Target, the uncharacterized Mycobacterium tuberculosis protein MT0967: MRFSYAEAMTDFTFYIPLAKAAEAAGYSSMTIPDSIAYPFESDSKYPYTPDGNREFMDGKPFIETFVLTAALGAVTTRLRFNFFVLKLPIRPPALVAKQAGSLAALIGNRVGLGVGTSPWPEDYELMGVPFAKRGKRIDECIEIVRGLTTGDYFEFHGEFYDIPKTKMTPAPTQPIPILVGGHADAALRRAARADGWMHGGGDPDELDRLIARVKRLREEAGKTSPFEIHVISLDGFTVDGVKRLEDKGVTDVIVGFRVPYTMGPDTEPLQTKIRNLEMFAENVIAKV

Starting minibinder, 90 residues: MSAMEELRKLAKKFAEKFEKDEDFDSDEIDKLLEKIAEILRKSKDFFSLMKALKEIFKEYKDDPKLFFLLASFAFDFFASLFFGIFDDDD

Here is the predicted structure of the unmutated complex.
């Protein structure tokens, strides 16, 4: 079992010391969240009145995923960085391939491309990309990123993108894992064709069904390559719970130790965050 | 069904899972789950709920088992709201 430290929307000066502390404590990876922007007019044009919609994100910092990961990778030697998740269809896939290939080459392949679509029409509008067909669009993006990160000549001619025969240098020395997030069947089918699946938390009864479904989809496709299953789970916080997850084929547990969904800036001290991640390592990671 | 009612239903499912977990003392779990249930009932919106949960974290900061129970509830229960992972439109 591998363990991922999750922290987001905190003082951006904390990420370097947190990455170092997570590595020293025995975490295998750290998650990197993606949020491109906070729209001014979303509240006035859309009747989003449900509690905990996007209002808590107002003024919250999100460092661009490749920029943050490059900084953290430069000050660590073993810790991996998994995007959780990169909103891939809002970005030019050839540029993403260049960014991902460069990052993986620089930091010794310590990157996992956790990818998904964005549910936010405002992200698509900002980036000049149509919101419709975003699931079909991400399928082309994944193929382009995989092909352009080999270091070999690649071309692609699809519904949304046309990539003339070209190559990118440097290339990583190993394929970059592409991990797909999402809970609907379309996302599970996409994940089954990729290198892993990322669970987003939520209904505990649903988790077992989703794991079984993605494993079945891979079996039906004849896939035998290594497959990563990253979960947020209540079982991930106890030694016996981790054993149960491992028996289900879970490879990675994602853990976090605070309520980040409050209005205003995060006021939790850096020392408290370090104590919490170390306490989990002592009580769970060291004992599994 | 309102967003708060959906959240209360999910929190009830988490509570039921913890009550069946042999790794936790049932009396301590029952007390913590009762506090969580009261917060869910009293809170009128998502932000008041999150503020109340944040205060409970301070109470259990020195009890690793109960702190991890509370952390797993808060992190697992709400993580899906923010990462866009559930968007599956093709």
């Amino acid at each position: 079992m591998r363990f991922s430290y999750a922290e987001a929307m905190t003082d951006f000066t904390f990420y370097i010391p947190l990455a170092k502390a997570a590595e020293a404590a025995g975490y295998s990876s750290m998650t990197i969240p993606d949020s491109i922007a906070y729209p001014f007019e979303s509240d006035s044009k859309y009747p989003y009145t449900p509690d905990g919609n996007r209002e808590f994100m107002d003024g919250k910092p999100f460092i661009e995923t490749f920029v943050l990961t490059a900084a953290l990778g430069a000050v660590t030697t073993r810790l991996r960085f998994n995007f959780f998740v990169l909103k891939l269809p809002i970005r030019p896939p050839a540029l993403v391939a260049k960014q991902a290939g460069s990052l993986a080459a620089l930091i010794g392949n310590r990157v996992g491309l956790g990818v998904g679509t964005s549910p936010w029409p405002e992200d698509y509008e900002l980036m000049g990309v149509p919101f419709a067909k975003r699931g079909k669009r991400i399928d082309e993006c994944i193929e382009i990123v995989r092909g352009l990160t080999t270091g070999d000549y690649f071309e692609f001619h699809g519904e949304f993108y046309d990539i003339p025969k070209t190559k990118m240098t440097p290339a990583p020395t190993q394929p970059i894992p592409i991990l797909v997030g999402g809970h609907a069947d379309a996302a599970l089918r996409r994940a089954a064709r990729a290198d892993g699946w990322m669970h987003g938390g939520g209904d505990p009864d649903e988790l077992d069904r989703l794991i079984a479904r993605v494993k079945r989809l891979r079996e039906e496709a004849g896939k035998t390559s290594p497959f990563e299953i990253h979960v947020i789970s209540l079982d991930g916080f106890t030694v016996d719970g981790v054993k149960r997850l491992e028996d289900k084929g879970v490879t990675d547990v994602i853990v976090g130790f605070r309520v980040p969904y409050t209005m205003g800036p995060d006021t939790e001290p850096l020392q408290t965050k370090i104590r919490n991640l170390e306490m989990f390592a002592e009580n769970v990671i060291a004992k599994v | 069904m309102s967003a708060m009612e959906e959240l209360r239903k999910l929190a009830k499912k988490f509570a039921e899972k913890f009550e069946k977990d042999e790794d936790f003392d049932s009396d301590e779990i029952d007390k913590l789950l009762e506090k969580i249930a009261e917060i869910l009932r009293k809170s009128k919106d998502f932000f008041s709920l999150m503020k109340a949960l944040k205060e409970i974290f301070k109470e259990y900061k020195d009890d690793p088992k109960l702190f991890f129970l509370l952390a797993s509830f808060a992190f697992d229960f709400f993580a899906s709201l923010f990462f866009g992972i559930f968007d599956d439109d093709d």

The site includes a hydrophobic surface (target I232, L234, F237, F257, M279 and F280), a glycine run (target G200 to G202) leading into acidic D203 and D205, and loops bearing target Y48 and Y261. The binder's fourth helix makes most of the contacts, supported by its first and third. All structures and binding changes here are computed, and none has been checked by measurement.

## Round 1: position 76

Q: Binder D76, in helix 4, hydrogen-bonds to the backbone of target G202 and rests against target I232 and S233. How does D76->N alter the way the binder is predicted to recognise the target?

A: Predicted recognition improves, and this design becomes the parent sequence. N76 keeps the hydrogen bonds and sits against target G201, G202 and I232. Asparagine is about the size of aspartate but neutral, which probably suits a spot so near the acidic target D203.

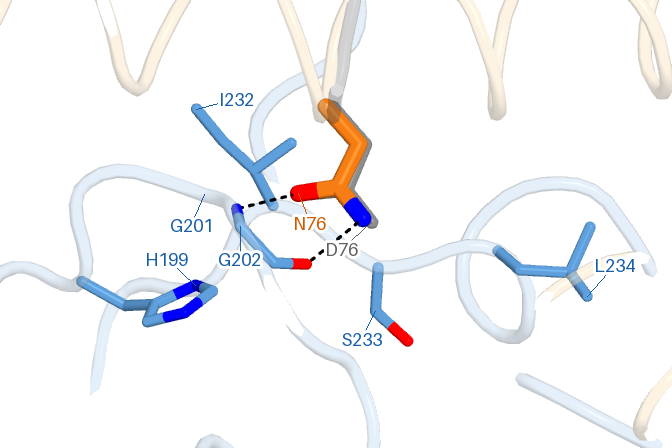
D76->N beside target G201, G202 and I232, with the old side chain gray, the new one orange and target residues blue. The close-ups each come from a single predicted structure, whose polar contacts are dashed; the text counts only contacts that most of the models share.

## Round 2: positions 80 and 82

Q: Further along helix 4, binder S80 shares a backbone hydrogen bond with target G200, and binder F82 lies against target Y261. How would S80->Y + F82->Q change the modelled engagement with the target?

A: It strengthens modelled engagement, and both mutations join the parent sequence. Y80 keeps the backbone bond and adds contact with target H183, G201 and G202, while Q82 meets target F56. A flat ring may fit well over glycines, whose backbone is exposed, but neither mutation can be credited separately.

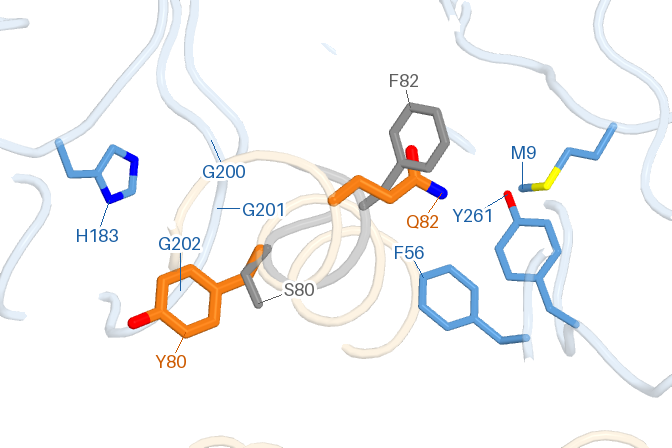
S80->Y + F82->Q with target F56, H183, G200 to G202 and Y261.

## Round 3: position 76

Q: Binder N76 nestles against target G201, G202 and I232, hydrogen-bonding to the G202 backbone. Does N76->Y reduce predicted binding?

A: Yes, it reduces predicted binding greatly, so N76 stays. Y76 hydrogen-bonds to the backbone of target G202 and D203 and reaches target P204 and L234, but leaves G201 and I232. The ring is probably too large for the space asparagine fills, and its new contacts do not compensate.

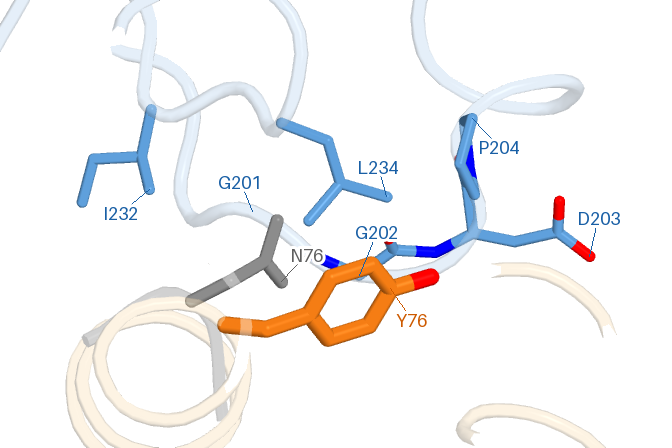
N76->Y among target G201 to P204, I232 and L234.

## Round 4: positions 3 and 54

Q: Binder A3, in helix 1, touches target T49, and binder K54, in helix 3, hydrogen-bonds to target T267. True or false: A3->G + K54->L strengthens predicted binding.

A: False; predicted binding gets weaker, and neither mutation is kept. Neither G3 nor L54 holds a steady contact with the target. Glycine removes a methyl group and tends to loosen helices, while leucine cannot make lysine's side-chain hydrogen bond. Either change, or both, could be responsible.

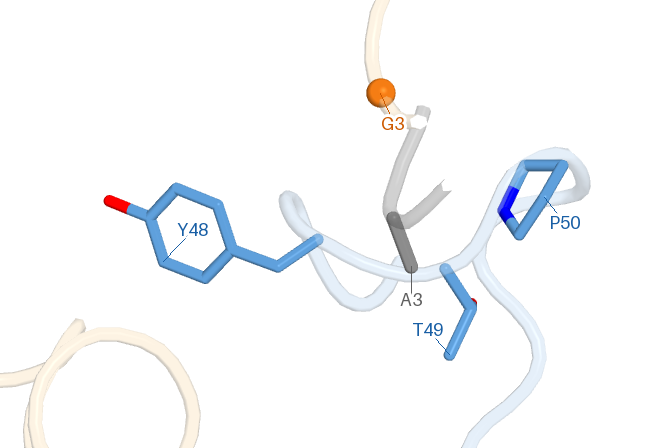
A3->G near target Y48, T49 and P50.

## Round 5: position 84

Q: Binder G84, near the end of helix 4, only grazes target H183 and G200. Is G84->Q expected to make the binder stick better?

A: No, predicted binding stays roughly where it was, and the parent sequence keeps G84. Q84 just brushes target Y48. Binder A3 and E6 also gain contact with that tyrosine, but binder Y80 loses target H183, among other shifts. The gains and losses may cancel.

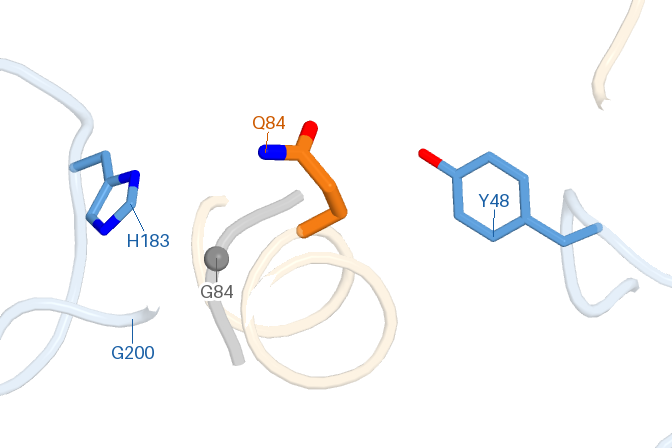
G84->Q with target Y48, H183 and G200.

## Round 6: position 80

Q: Binder Y80 lies over target H183, G201 and G202, with a backbone bond to target G200. How does Y80->H alter predicted recognition?

A: Predicted recognition is essentially unchanged, and Y80 is retained. H80 gives up target H183 but preserves the backbone bond and both glycine contacts. A smaller ring seems sufficient, which suggests that reaching H183 adds little.

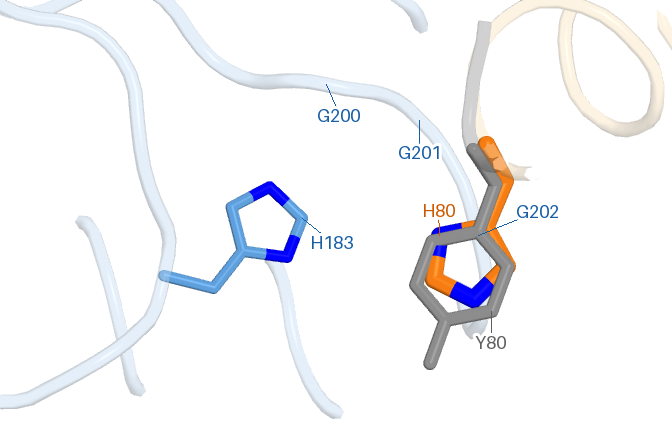
Y80->H alongside target H183 and G200 to G202.

## Round 7: position 83

Q: Binder F83, in helix 4, leans on target F84. How would F83->A change modelled engagement?

A: It leaves modelled engagement about the same, and the mutation is not carried forward. A83 touches target G200 instead, while binder F46 picks up target T49 and Y261. Either the contact between the two phenylalanines is worth little, or these adjustments make up for it.

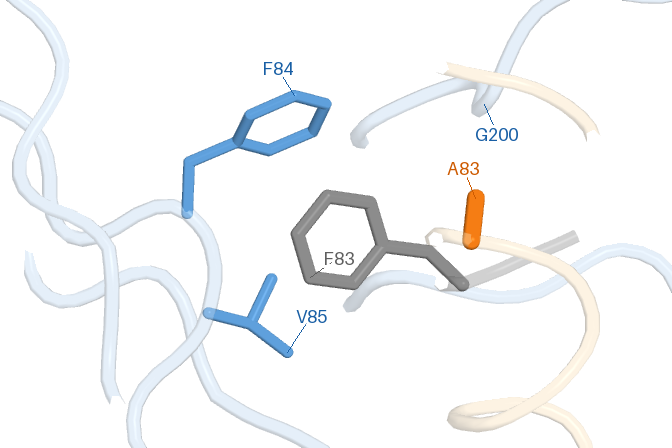
F83->A near target F84, V85 and G200.

## Round 8: position 89

Q: In the binder's acidic tail, D89 touches target A186 and forms a salt bridge with target R190. Does D89->E reduce predicted binding?

A: No, predicted binding holds at about the same level, and D89 stays. E89 pairs with target R134 instead, while binder D88 loses its own bridge to that arginine. The tail keeps its charge and is probably flexible enough to swap partners with little effect.

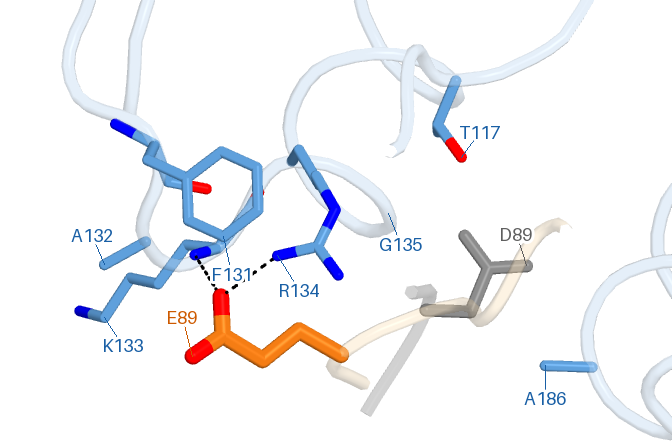
D89->E with target K133, R134, G135 and A186.

## Round 9: position 13

Q: Binder K13, in helix 1, lies against target D203 and P204 and forms salt bridges with target D203 and D205. True or false: K13->N strengthens predicted binding.

A: False; predicted binding weakens, so the parent sequence keeps K13. N13 manages only a hydrogen bond to target D203. A short, neutral amide lacks lysine's reach and charge, and losing the salt bridges to this acidic patch is the likely cost.

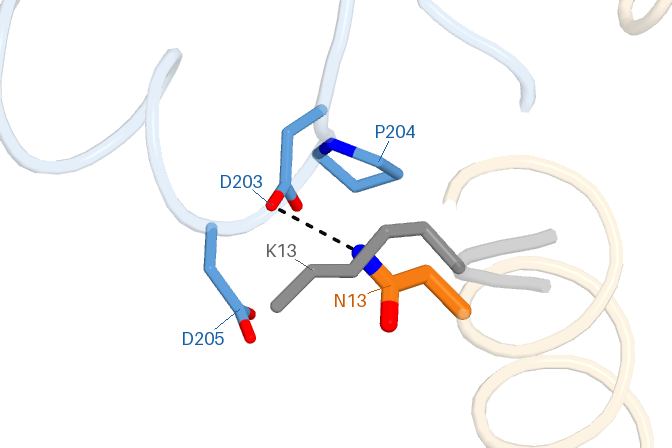
K13->N facing target D203, P204 and D205.

## Round 10: position 82

Q: Binder Q82 rests against target F56. Does Q82->L make the binder stick better in the prediction?

A: No, it makes predicted binding worse, and Q82 remains. L82 loses target F56 and comes only into marginal contact with target M9, Y46 and Y261. Branched leucine may fit here less well than the longer, more flexible glutamine. A hydrophobic side chain offers little unless it finds a surface to settle on.

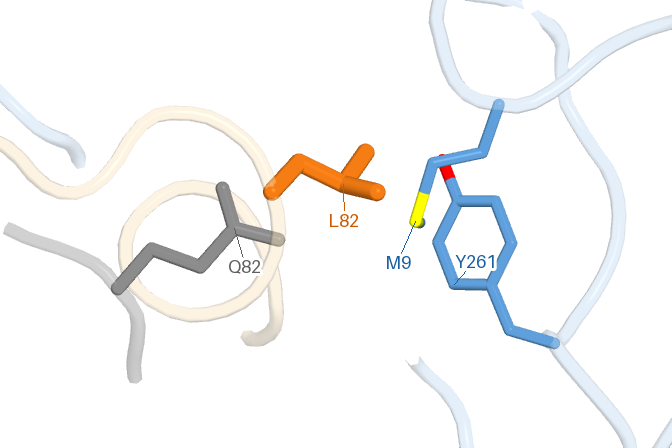
Q82->L near target M9 and Y261, with the old binder laid onto the new pose.

## Round 11: position 84

Q: Binder G84 still makes only glancing contact with target H183 and G200. How does G84->S alter predicted recognition?

A: Predicted recognition improves, and S84 enters the parent sequence. It lightly touches target Y48, and binder A3 and L7 gain contact with the same ring. Glutamine produced similar shifts without a benefit, so these contacts do not explain the difference. Serine's short hydroxyl side chain may be better placed, since later models show it hydrogen-bonding to Y48.

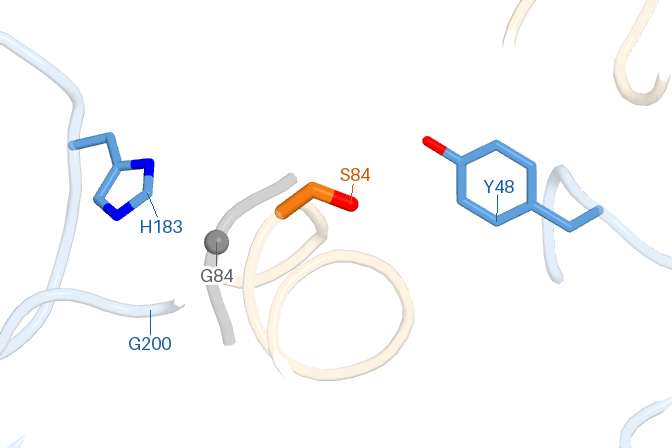
G84->S with target Y48, H183 and G200.

## Round 12: position 68

Q: Binder F68, early in helix 4, sits among target F237, M279, F280 and N283. How would F68->L change modelled engagement?

A: It strengthens modelled engagement, and L68 is carried forward. Leucine keeps target F237, F280 and N283 and trades M279 for F257. Elsewhere, binder N76 regains close contact with target G202, and binder Y80 with target H183. A smaller hydrophobic side chain may fit among these rings more comfortably and let the helix seat better.

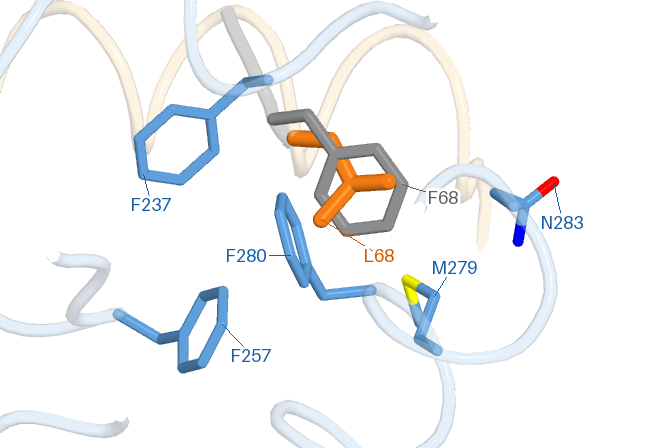
F68->L among target F237, F257, M279, F280 and N283.

## Round 13: position 76

Q: Binder N76 now touches target G201, G202, I232 and L234, and still hydrogen-bonds to the G202 backbone. Does N76->Q reduce predicted binding?

A: Yes, predicted binding falls sharply, and N76 is kept. Q76 retains a backbone-to-backbone bond with target G202, but shifts toward target S233 and L234 and away from G201 and I232. Binder S84 also loses its hydrogen bond to target Y48. The amide is the same and only one methylene is added, so length is the likely problem, consistent with the result for tyrosine.

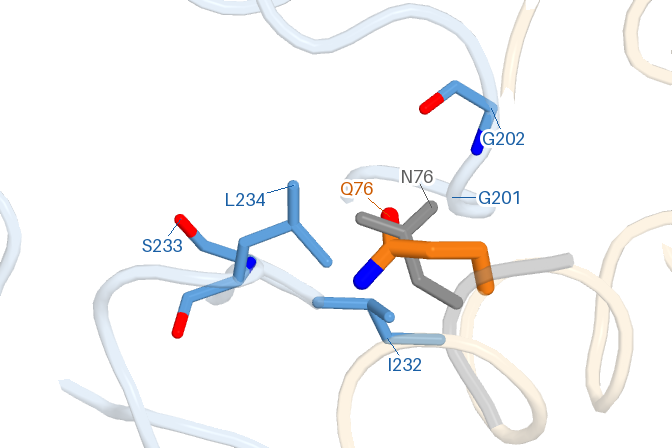
N76->Q between target G201, G202 and I232 to L234.

## Round 14: position 72

Q: Binder S72, in helix 4, lies against target L234 and F237. True or false: S72->A strengthens predicted binding.

A: False; predicted binding is essentially unchanged, and S72 stays. A72 touches the same two target residues. The serine hydroxyl appears dispensable, with either small side chain fitting this hydrophobic surface.

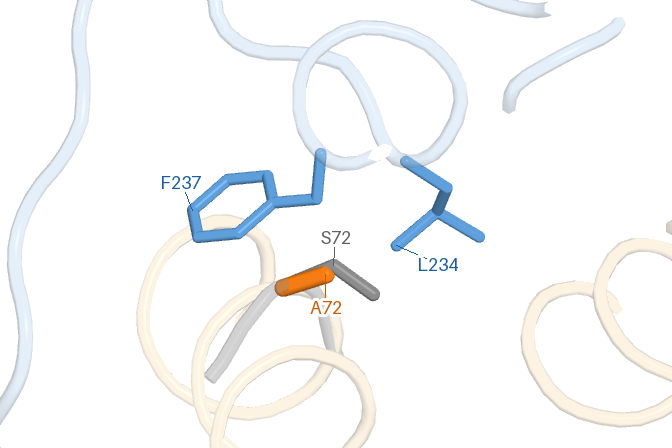
S72->A against target L234 and F237.

## The resulting design

The best design comes from round 12 and carries F68->L + D76->N + S80->Y + F82->Q + G84->S. It is predicted to bind far better than the start, and its interface is modelled with confidence.

Final binder: MSAMEELRKLAKKFAEKFEKDEDFDSDEIDKLLEKIAEILRKSKDFFSLMKALKEIFKEYKDDPKLFLLLASFAFNFFAYLQFSIFDDDD

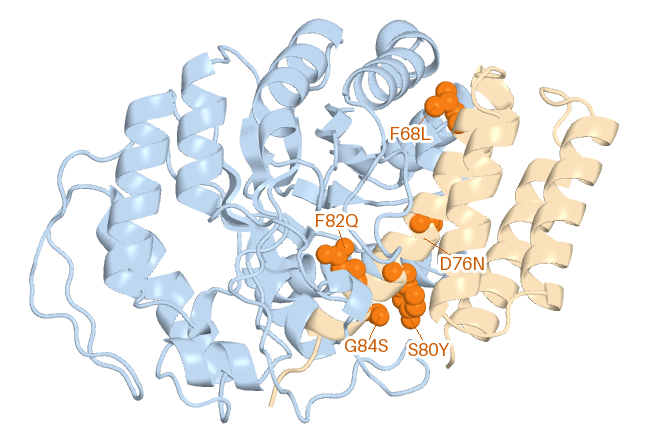
The whole final complex, with the target pale blue, the binder pale orange and side chains that differ from the start as orange spheres.

## What this target wants

The predictions favor a binder whose fourth helix runs from the target's hydrophobic surface to its glycine run. Binder position 76 is the most sensitive one tested: it prefers compact, neutral asparagine, which hydrogen-bonds to target G202 while staying against I232. Leucine is favored over phenylalanine at binder 68, serine at 84 near target Y48, and positively charged lysine at 13, opposite target D203 and D205.

Binder F67, A71 and F75 supply further hydrophobic contacts, as do F46, F47, M50 and F57 in helix 3, although none of these is varied. There is latitude for either small residue at 72, tyrosine or histidine at 80, phenylalanine or alanine at 83, and either acid at 89. Glutamine is preferred to leucine at 82, though it has no steady contact in the final model.

Above all, the predictions advise against longer or bulkier side chains at binder 76. They also disfavor trading K13 for a short neutral residue, and giving up A3 and K54 together.